# Editing a minibinder against nucleoside 2-deoxyribosyltransferase

The target, nucleoside 2-deoxyribosyltransferase: MKTKIYIAGPMSGLPEFNRHNFHLVDALLTKAGNVVLNPAILPDGLSQPEYMDICCAMVRCADALFMLNDWEKSEGAMAEYHLAKKLGKSILIQGEDDIPKVVEQRKIIVKVCQVYGASHHYLPSIDGGTMVCECGAWK

The starting minibinder: GLEELEKYLAELQDALVRFKRRNKNYKKEMKEEVDELIEAGKADDQDVKIVKVYGDSIYYTAIYIEQTKIRIKLAKKAIKKAKQ

Structure prediction before any mutation:
């Protein structure tokens, strides 16, 4: 299942509502294999409460938020940030975090550790390349 | 008042630094993207879209830069007048 990423950032008071920055990040995230929830595709003419209702629904659907430059100066982006934090979603910041890439997900089979009886206790391997438990499990 | 104008000028000067840095980074990132496509010898529709949206970002950031320069010039003029 692909990661769903909502793009948050300032729009009001900027030329063309800063759409270019939303679309740039959208294109990069899409190329990397993510599903992108981009508020910049919403039509003009909605009321502010209607924009917020739709955008909050996108935030609730997302796995992570990608925060655009100057997001801290936007009341809407700050509201979305706080909602995402409360919902336990990941936060990525333009210019600080890399674009997430889709990786082939291995099925994580949660097995009871035969040595510890519940959770595995991972320690670095001798070569330092993997983390291994005494039971033979690795990550 | 004068104090507010000086705060506004400082914010504009900071914004100008940030916009110039961002535009420099966009240009570098676009060049890297184009260089990768040339080395690969191919570009699909998504590759073309990425280069286009970098171009848009560079264009609009240049507008932000010029607007900020104008606002700085006007703020400095207003501050000079308020000190007379």
């Amino acid at each position: 299942m692909k990661t769903k990423i909502y793009i948050a950032g300032p729009m009001s008071g900027l030329p063309e509502f800063n759409r270019h920055n939303f679309h740039l990040v959208d294109a990069l995230l899409t190329k990397a294999g993510n599903v992108v929830l981009n508020p910049a595709i919403l039509p003009d003419g909605l009321s502010q409460p209607e924009y917020m209702d739709i955008c909050c629904a996108m935030v609730r659907c997302a796995d992570a938020l990608f925060m655009l430059n100057d997001w801290e100066k936007s009341e809407g982006a700050m509201a979305e940030y706080h909602l995402a934090k409360k919902l336990g979603k990941s936060i990525l910041i333009q210019g600080e975090d890399d674009i997430p890439k889709v990786v082939e997900q291995r099925k994580i089979i949660v097995k009871v550790c035969q040595v510890y009886g519940a959770s595995h206790h991972y320690l670095p391997s001798i070569d330092g390349g993997t983390m291994v438990c005494e039971c033979g499990a690795w990550k | 008042g004068l104090e507010e104008l000086e705060k506004y000028l400082a914010e504009l000067q900071d914004a100008l630094v940030r916009f110039k840095r961002r535009n420099k980074n966009y240009k570098k990132e676009m060049k890297e993207e184009v260089d990768e496509l040339i080395e690969a010898g191919k570009a699909d529709d998504q590759d073309v879209k990425i280069v286009k949206v970098y171009g848009d970002s560079i264009y609009y950031t240049a507008i932000y830069i010029e607007q900020t320069k104008i606002r700085i010039k006007l703020a400095k003029k207003a501050i000079k007048k308020a000190k007379q």

All structures and outcomes here were computed with a structural model and remain unverified by experiment.

## 1. Aspartate 56 to glycine and tyrosine 60 to tryptophan

The starting design was the first parent sequence, the best so far on which each variant was built. In its second helix, Asp56 grazed the target's His20, and Tyr60 lay against Glu16 and His20. Changing them to glycine and tryptophan weakened predicted binding.

The model could not place the variant reliably. Glycine tends to destabilize helices, and tryptophan may have been too bulky, but the two effects could not be separated.

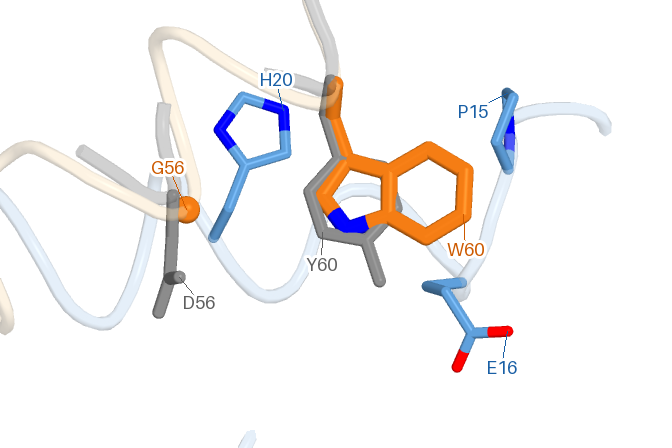
Tyrosine 60 to tryptophan and aspartate 56 to glycine, laid onto the parent's pose, with old side chains gray, new ones orange and the target's Pro15, Glu16 and His20 blue. Dashes in these pictures mark polar contacts in a single prediction; some don't hold up in repeat predictions, and the text doesn't count them.

## 2. Tyrosine 64 to leucine

The binder's Tyr64 rested on the target's Pro15 and His20 and hydrogen-bonded to Asn18 and His20. With leucine there, the predicted interface was about as good as the parent's.

Leu64 only brushed Pro15, and the binder shifted. The tyrosine's hydrogen bonds were apparently dispensable, perhaps because the new position compensated. The parent sequence was kept.

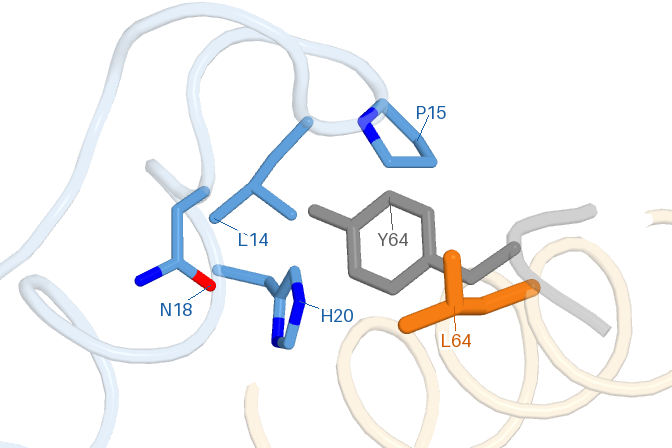
Tyrosine 64 to leucine, beside the target's Leu14, Pro15, Asn18 and His20.

## 3. Tyrosine 54 to glutamine

Tyr54, in the binder's second helix, packed against the target's Leu24. Carrying glutamine instead, the modelled complex appeared less stable than the parent's.

No dependable pose emerged. An exposed leucine is well covered by a broad aromatic ring, and a smaller, flexible amide probably made a poor substitute.

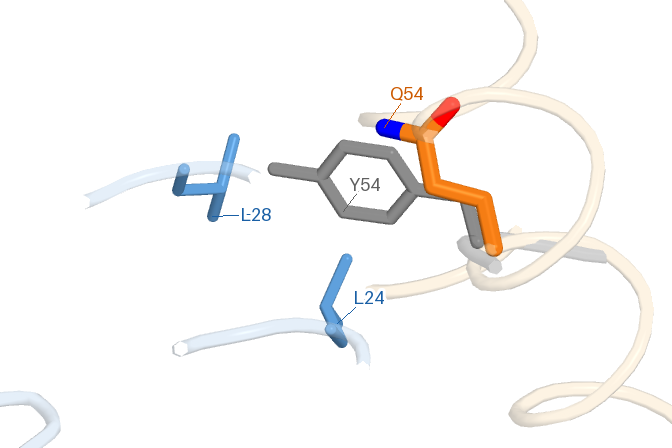
Tyrosine 54 to glutamine, with the target's Leu24 and Leu28.

## 4. Arginine 18 to tyrosine and tyrosine 26 to histidine

In the binder's first helix, Arg18 formed a salt bridge with the target's Asp70, close to the like-charged Lys73, while Tyr26 leaned on Leu24. Replacing them with tyrosine and histidine seemed to diminish predicted affinity.

The variant's placement was uncertain. Tyrosine could not supply the charge for the salt bridge, and histidine offered Leu24 a smaller, more polar ring. Either could have been responsible.

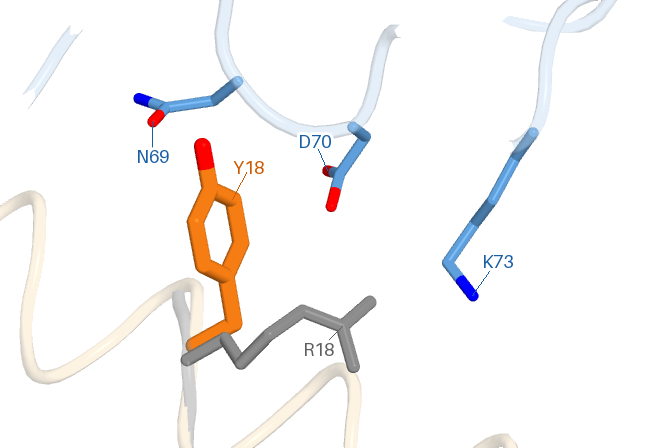
Arginine 18 to tyrosine, laid onto the parent's pose near the target's Asn69, Asp70 and Lys73.

## 5. Arginine 18 to glutamate and aspartate 44 to asparagine

This variant reversed the charge of the binder's Arg18, partner to the target's Asp70, and neutralized Asp44, a loop residue just within reach of the target's Lys31. It was predicted to be a weaker binder than its parent.

The model settled on no clear arrangement. Glutamate might have suited Lys73 but would be expected to repel Asp70, and asparagine gave up any charge attraction to Lys31. Neither edit was tested alone.

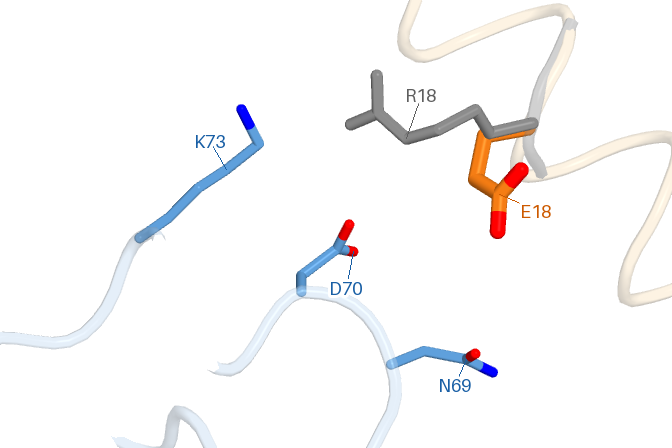
Arginine 18 to glutamate, overlaid on the parent's pose with the target's Asn69, Asp70 and Lys73.

## 6. Tyrosine 60 to glutamine

The binder's Tyr60, which covered the target's Glu16 and His20, became glutamine. The prediction was a probable impairment.

Although no trustworthy pose was found, this single edit implicated position 60 directly. Glutamine lacks a flat ring to lay against a histidine. The tryptophan variant had also fared worse, so tyrosine's size and shape may have mattered, though that variant carried a second edit.

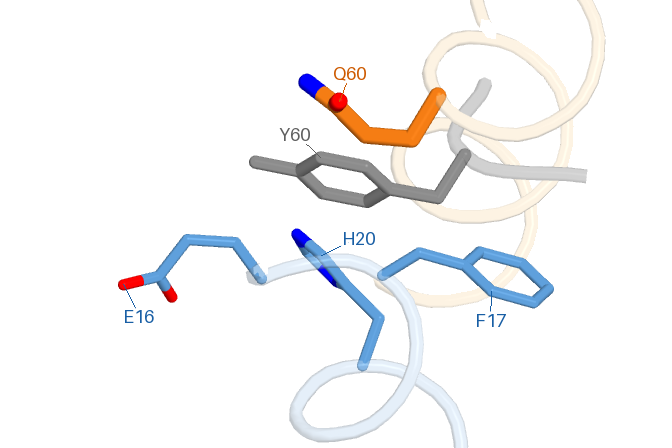
Tyrosine 60 to glutamine, near the target's Glu16, Phe17 and His20.

## 7. Arginine 18 to lysine and isoleucine 50 to glutamate

The binder's Arg18 paired with the target's Asp70, and Ile50, in the second helix, nestled against Ala27, Leu28 and Lys31. Substituting lysine and glutamate weakened modelled binding.

The binder's position could not be established. Lysine preserved the positive charge, whereas glutamate would bring a charge onto a largely nonpolar patch. That made position 50 the likelier cause on chemical grounds, without clearing the lysine.

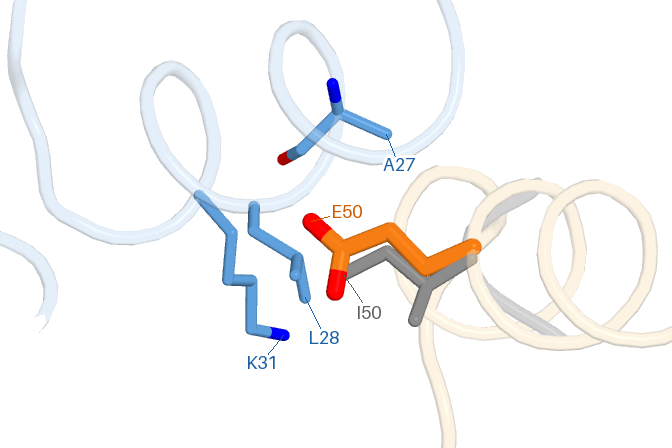
Isoleucine 50 to glutamate, laid onto the parent's pose against the target's Ala27, Leu28 and Lys31.

## 8. Valine 53 to leucine and aspartate 56 to glutamate

In the binder's second helix, Val53 contacted the target's Leu24, and Asp56 skimmed His20. With leucine and glutamate in their places, the predicted interface was better than the parent's.

Leu53 reached His23 as well as Leu24, and Glu56 rested on His20. The binder shifted, and its Glu33 gained a salt bridge to the target's Lys31. Both new side chains are one carbon longer and more at home in a helix, so reach or helix stability may have helped. This variant became the parent sequence.

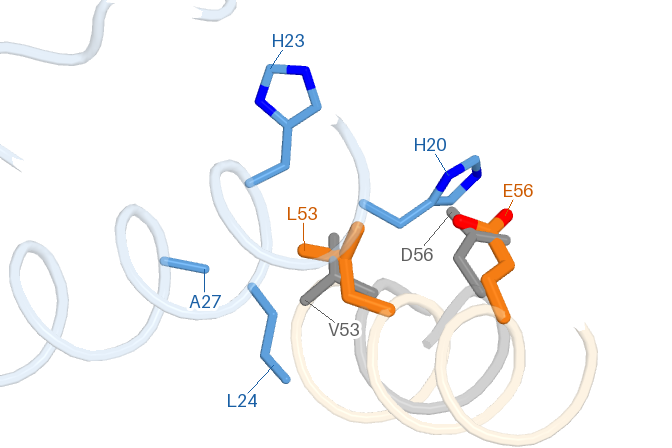
Valine 53 to leucine and aspartate 56 to glutamate, with the target's His20, His23, Leu24 and Ala27.

## 9. Phenylalanine 19 to lysine and tyrosine 54 to isoleucine

Phe19, in the binder's first helix, lightly touched the target's Asp70, while Tyr54 now spanned Leu24 and Leu28. Carrying lysine and isoleucine at these positions, the modelled complex appeared far less stable than the parent's.

No credible pose resulted. Isoleucine, like glutamine earlier, removed the ring at position 54, hinting that nonpolar character alone was insufficient. Losing Phe19 could also have contributed, perhaps by disturbing the binder's own packing.

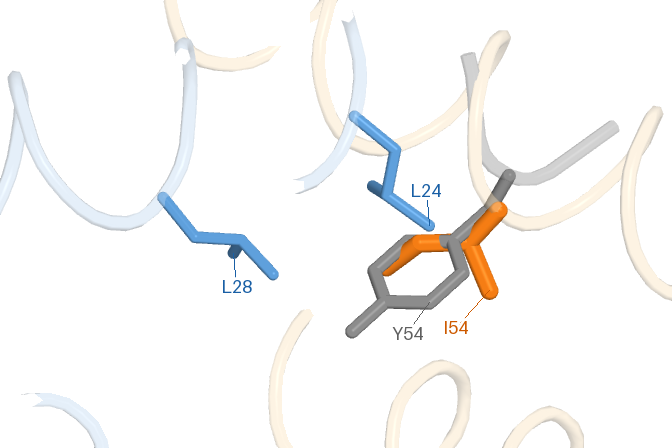
Tyrosine 54 to isoleucine, beside the target's Leu24 and Leu28.

## 10. Glutamate 33 to tyrosine

Glu33, in the binder's first helix, held a salt bridge to the target's Lys31. Changing it to tyrosine seemed to enhance predicted affinity.

Tyr33 settled on the target's Leu28, and the binder's Asp44 picked up a salt bridge to Lys31. The design thus covered more nonpolar surface while Lys31 still had an acidic partner, which plausibly explained the gain. The edit was carried forward.

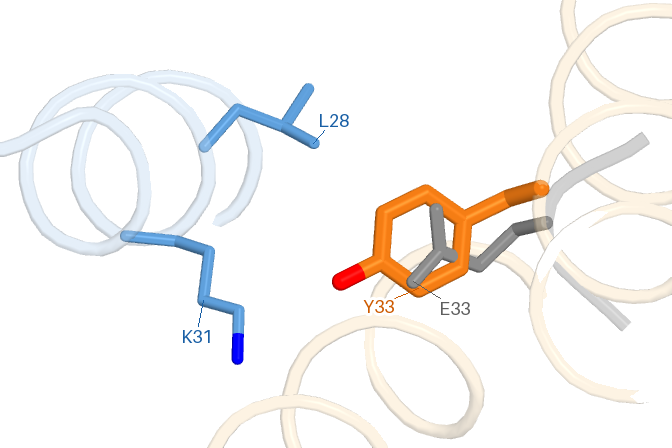
Glutamate 33 to tyrosine, with the target's Leu28 and Lys31.

## 11. Arginine 22 to asparagine

Arg22, in the binder's first helix, lay along the target's Asn69 and formed a salt bridge with Asp70. The asparagine variant was predicted to be much the stronger binder.

Asn22 stayed against Asn69 and hydrogen-bonded to Asp70. The binder's Phe19 gained contact with the target's Leu14, Tyr26 reached His20, and Arg21 formed a salt bridge with Asp70, although Tyr54 lost Leu28. The shorter side chain probably let the helix sit more snugly. This variant became the parent sequence.

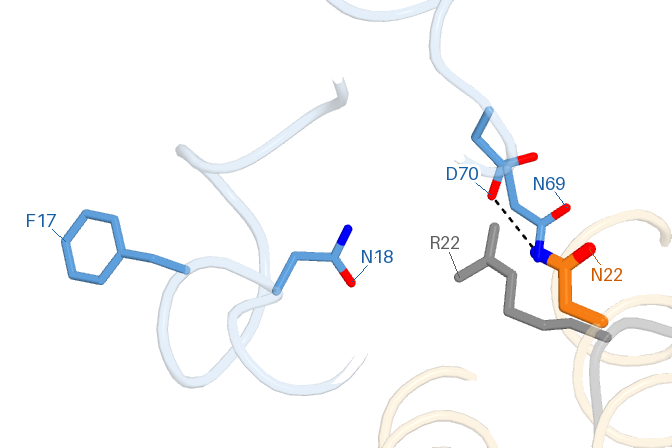
Arginine 22 to asparagine, among the target's Phe17, Asn18, Asn69 and Asp70.

## 12. Tyrosine 26 to phenylalanine and methionine 30 to lysine

The binder's Tyr26 packed against the target's His20, Asn21 and Leu24 and hydrogen-bonded to Asn21 and Asn69. Met30, a turn along the helix, had no consistent contact with the target. Phenylalanine and lysine together were a probable improvement in the model.

Phe26 kept the packing without the hydrogen bonds, and Lys30 made no lasting contact either. The ring evidently sufficed, but the contacts did not explain the gain or assign it to either edit. Both were carried forward.

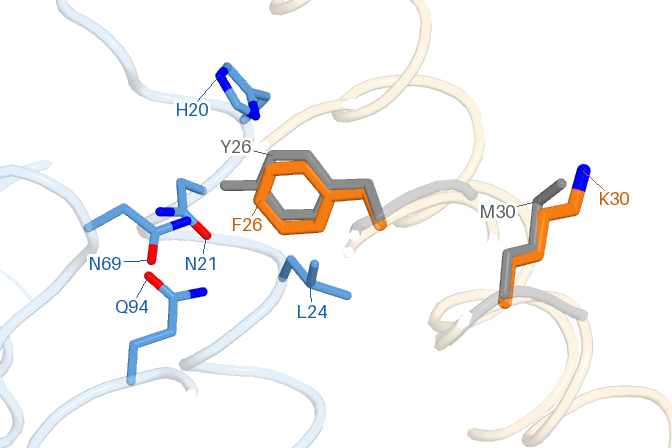
Tyrosine 26 to phenylalanine and methionine 30 to lysine, with the target's His20, Asn21, Leu24, Asn69 and Gln94.

## 13. Glutamate 56 to aspartate

The binder's Glu56 by now only grazed the target's His20. Restoring aspartate left predicted binding essentially unchanged.

Asp56 made similarly faint contact, and the binder's Tyr54 regained the target's Leu28. Length at position 56 mattered little here, suggesting that Leu53 had supplied the earlier paired gain. The parent sequence kept glutamate.

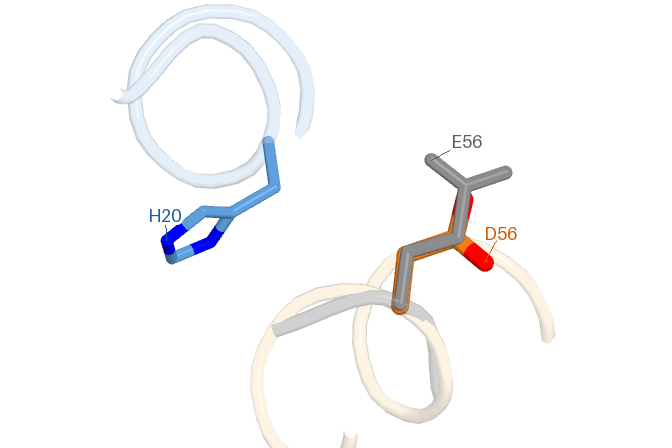
Glutamate 56 to aspartate, next to the target's His20.

## 14. Glutamate 56 to glutamine

The same binder glutamate, at the fringe of the target's His20, became glutamine. The predicted interface was roughly equal to the parent's.

Gln56 likewise just brushed His20. Charge seemed to matter as little as length, as expected of a position at the rim of an interface. The parent sequence stood.

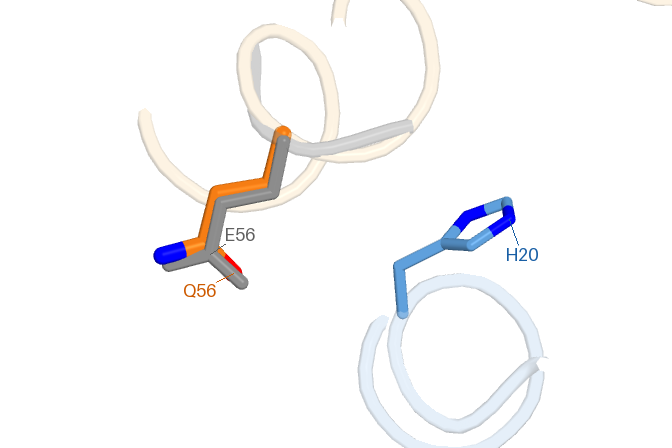
Glutamate 56 to glutamine, next to the target's His20.

## 15. Leucine 53 to histidine

The binder's Leu53 sat against the target's His23 and Leu24. Carrying histidine, the modelled complex appeared less stable than the parent's.

His53 touched the same residues, but the binder's Tyr33 lost its hold on the target's Leu28. A rigid, polar ring probably matched Leu24 less well than leucine did, so keeping the same neighbours did not guarantee the same fit. Leucine was retained.

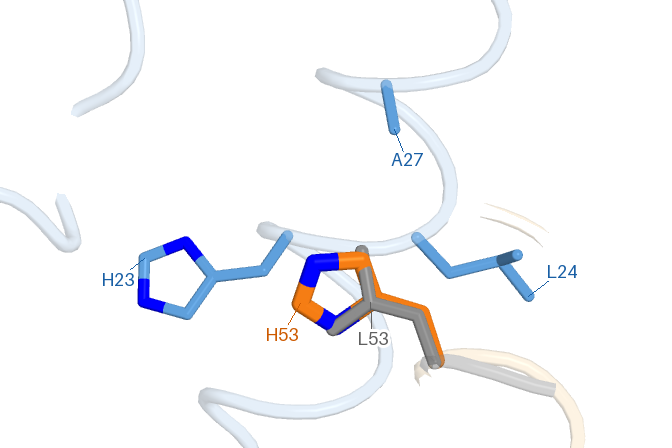
Leucine 53 to histidine, with the target's His23, Leu24 and Ala27.

## 16. Asparagine 22 to arginine

The binder's Asn22 rested on the target's Asn69 and hydrogen-bonded to Asp70. Returning it to arginine seemed to diminish predicted affinity sharply.

Arg22 recovered its salt bridge to Asp70 and hydrogen-bonded to Asn69, and the binder's Tyr54 touched Leu28 again. However, Phe26 came away from the target's His20 and Asn21. As the opposite edit had suggested, the long side chain probably cost more in nearby packing than its salt bridge repaid. Asparagine was retained.

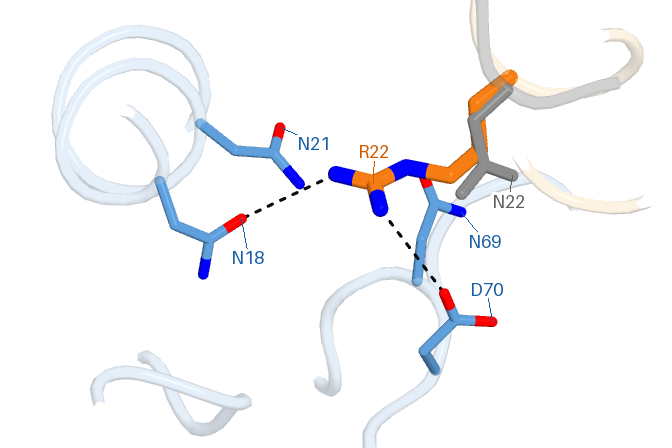
Asparagine 22 to arginine, among the target's Asn18, Asn21, Asn69 and Asp70.

## What the target wants from a binder

The best design was variant 12, which carried Asn22, Phe26, Lys30, Tyr33, Leu53 and Glu56. It had a confidently modelled interface and was predicted to bind far better than the start.

Its sequence: GLEELEKYLAELQDALVRFKRNNKNFKKEKKEYVDELIEAGKADDQDVKIVKLYGESIYYTAIYIEQTKIRIKLAKKAIKKAKQ

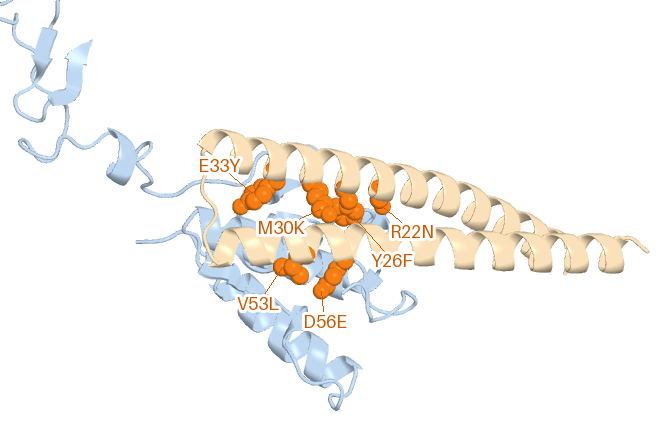
The final complex, with the target pale blue, the binder pale orange and side chains that differ from the start as orange spheres.

The predictions favored nonpolar cover for the target helix bearing Leu24, Ala27 and Leu28, supplied by the binder's Phe26, Tyr33, Ile50, Leu53 and Tyr54. They also favored tyrosine at binder position 60, against the target's Glu16 and His20. Position 56 tolerated aspartate, glutamate or glutamine, and position 64 accepted leucine.

Beside the target's Asn69 and Asp70, the clearest preference was for a short, neutral hydrogen-bonding residue, asparagine, at binder position 22. Salt bridges flanked the packing, joining the binder's Asp14 to Lys73, Arg18 to Asp70, and Asp44 and Asp47 to Lys31. Every variant lacking Arg18 fared worse, though each carried another edit.

The predictions argued against arginine at binder position 22, histidine at 53, glutamine at 54 or 60 and, less certainly, a charge at 50. At positions 22 and 33 alike, they favored giving up a salt bridge for better packing.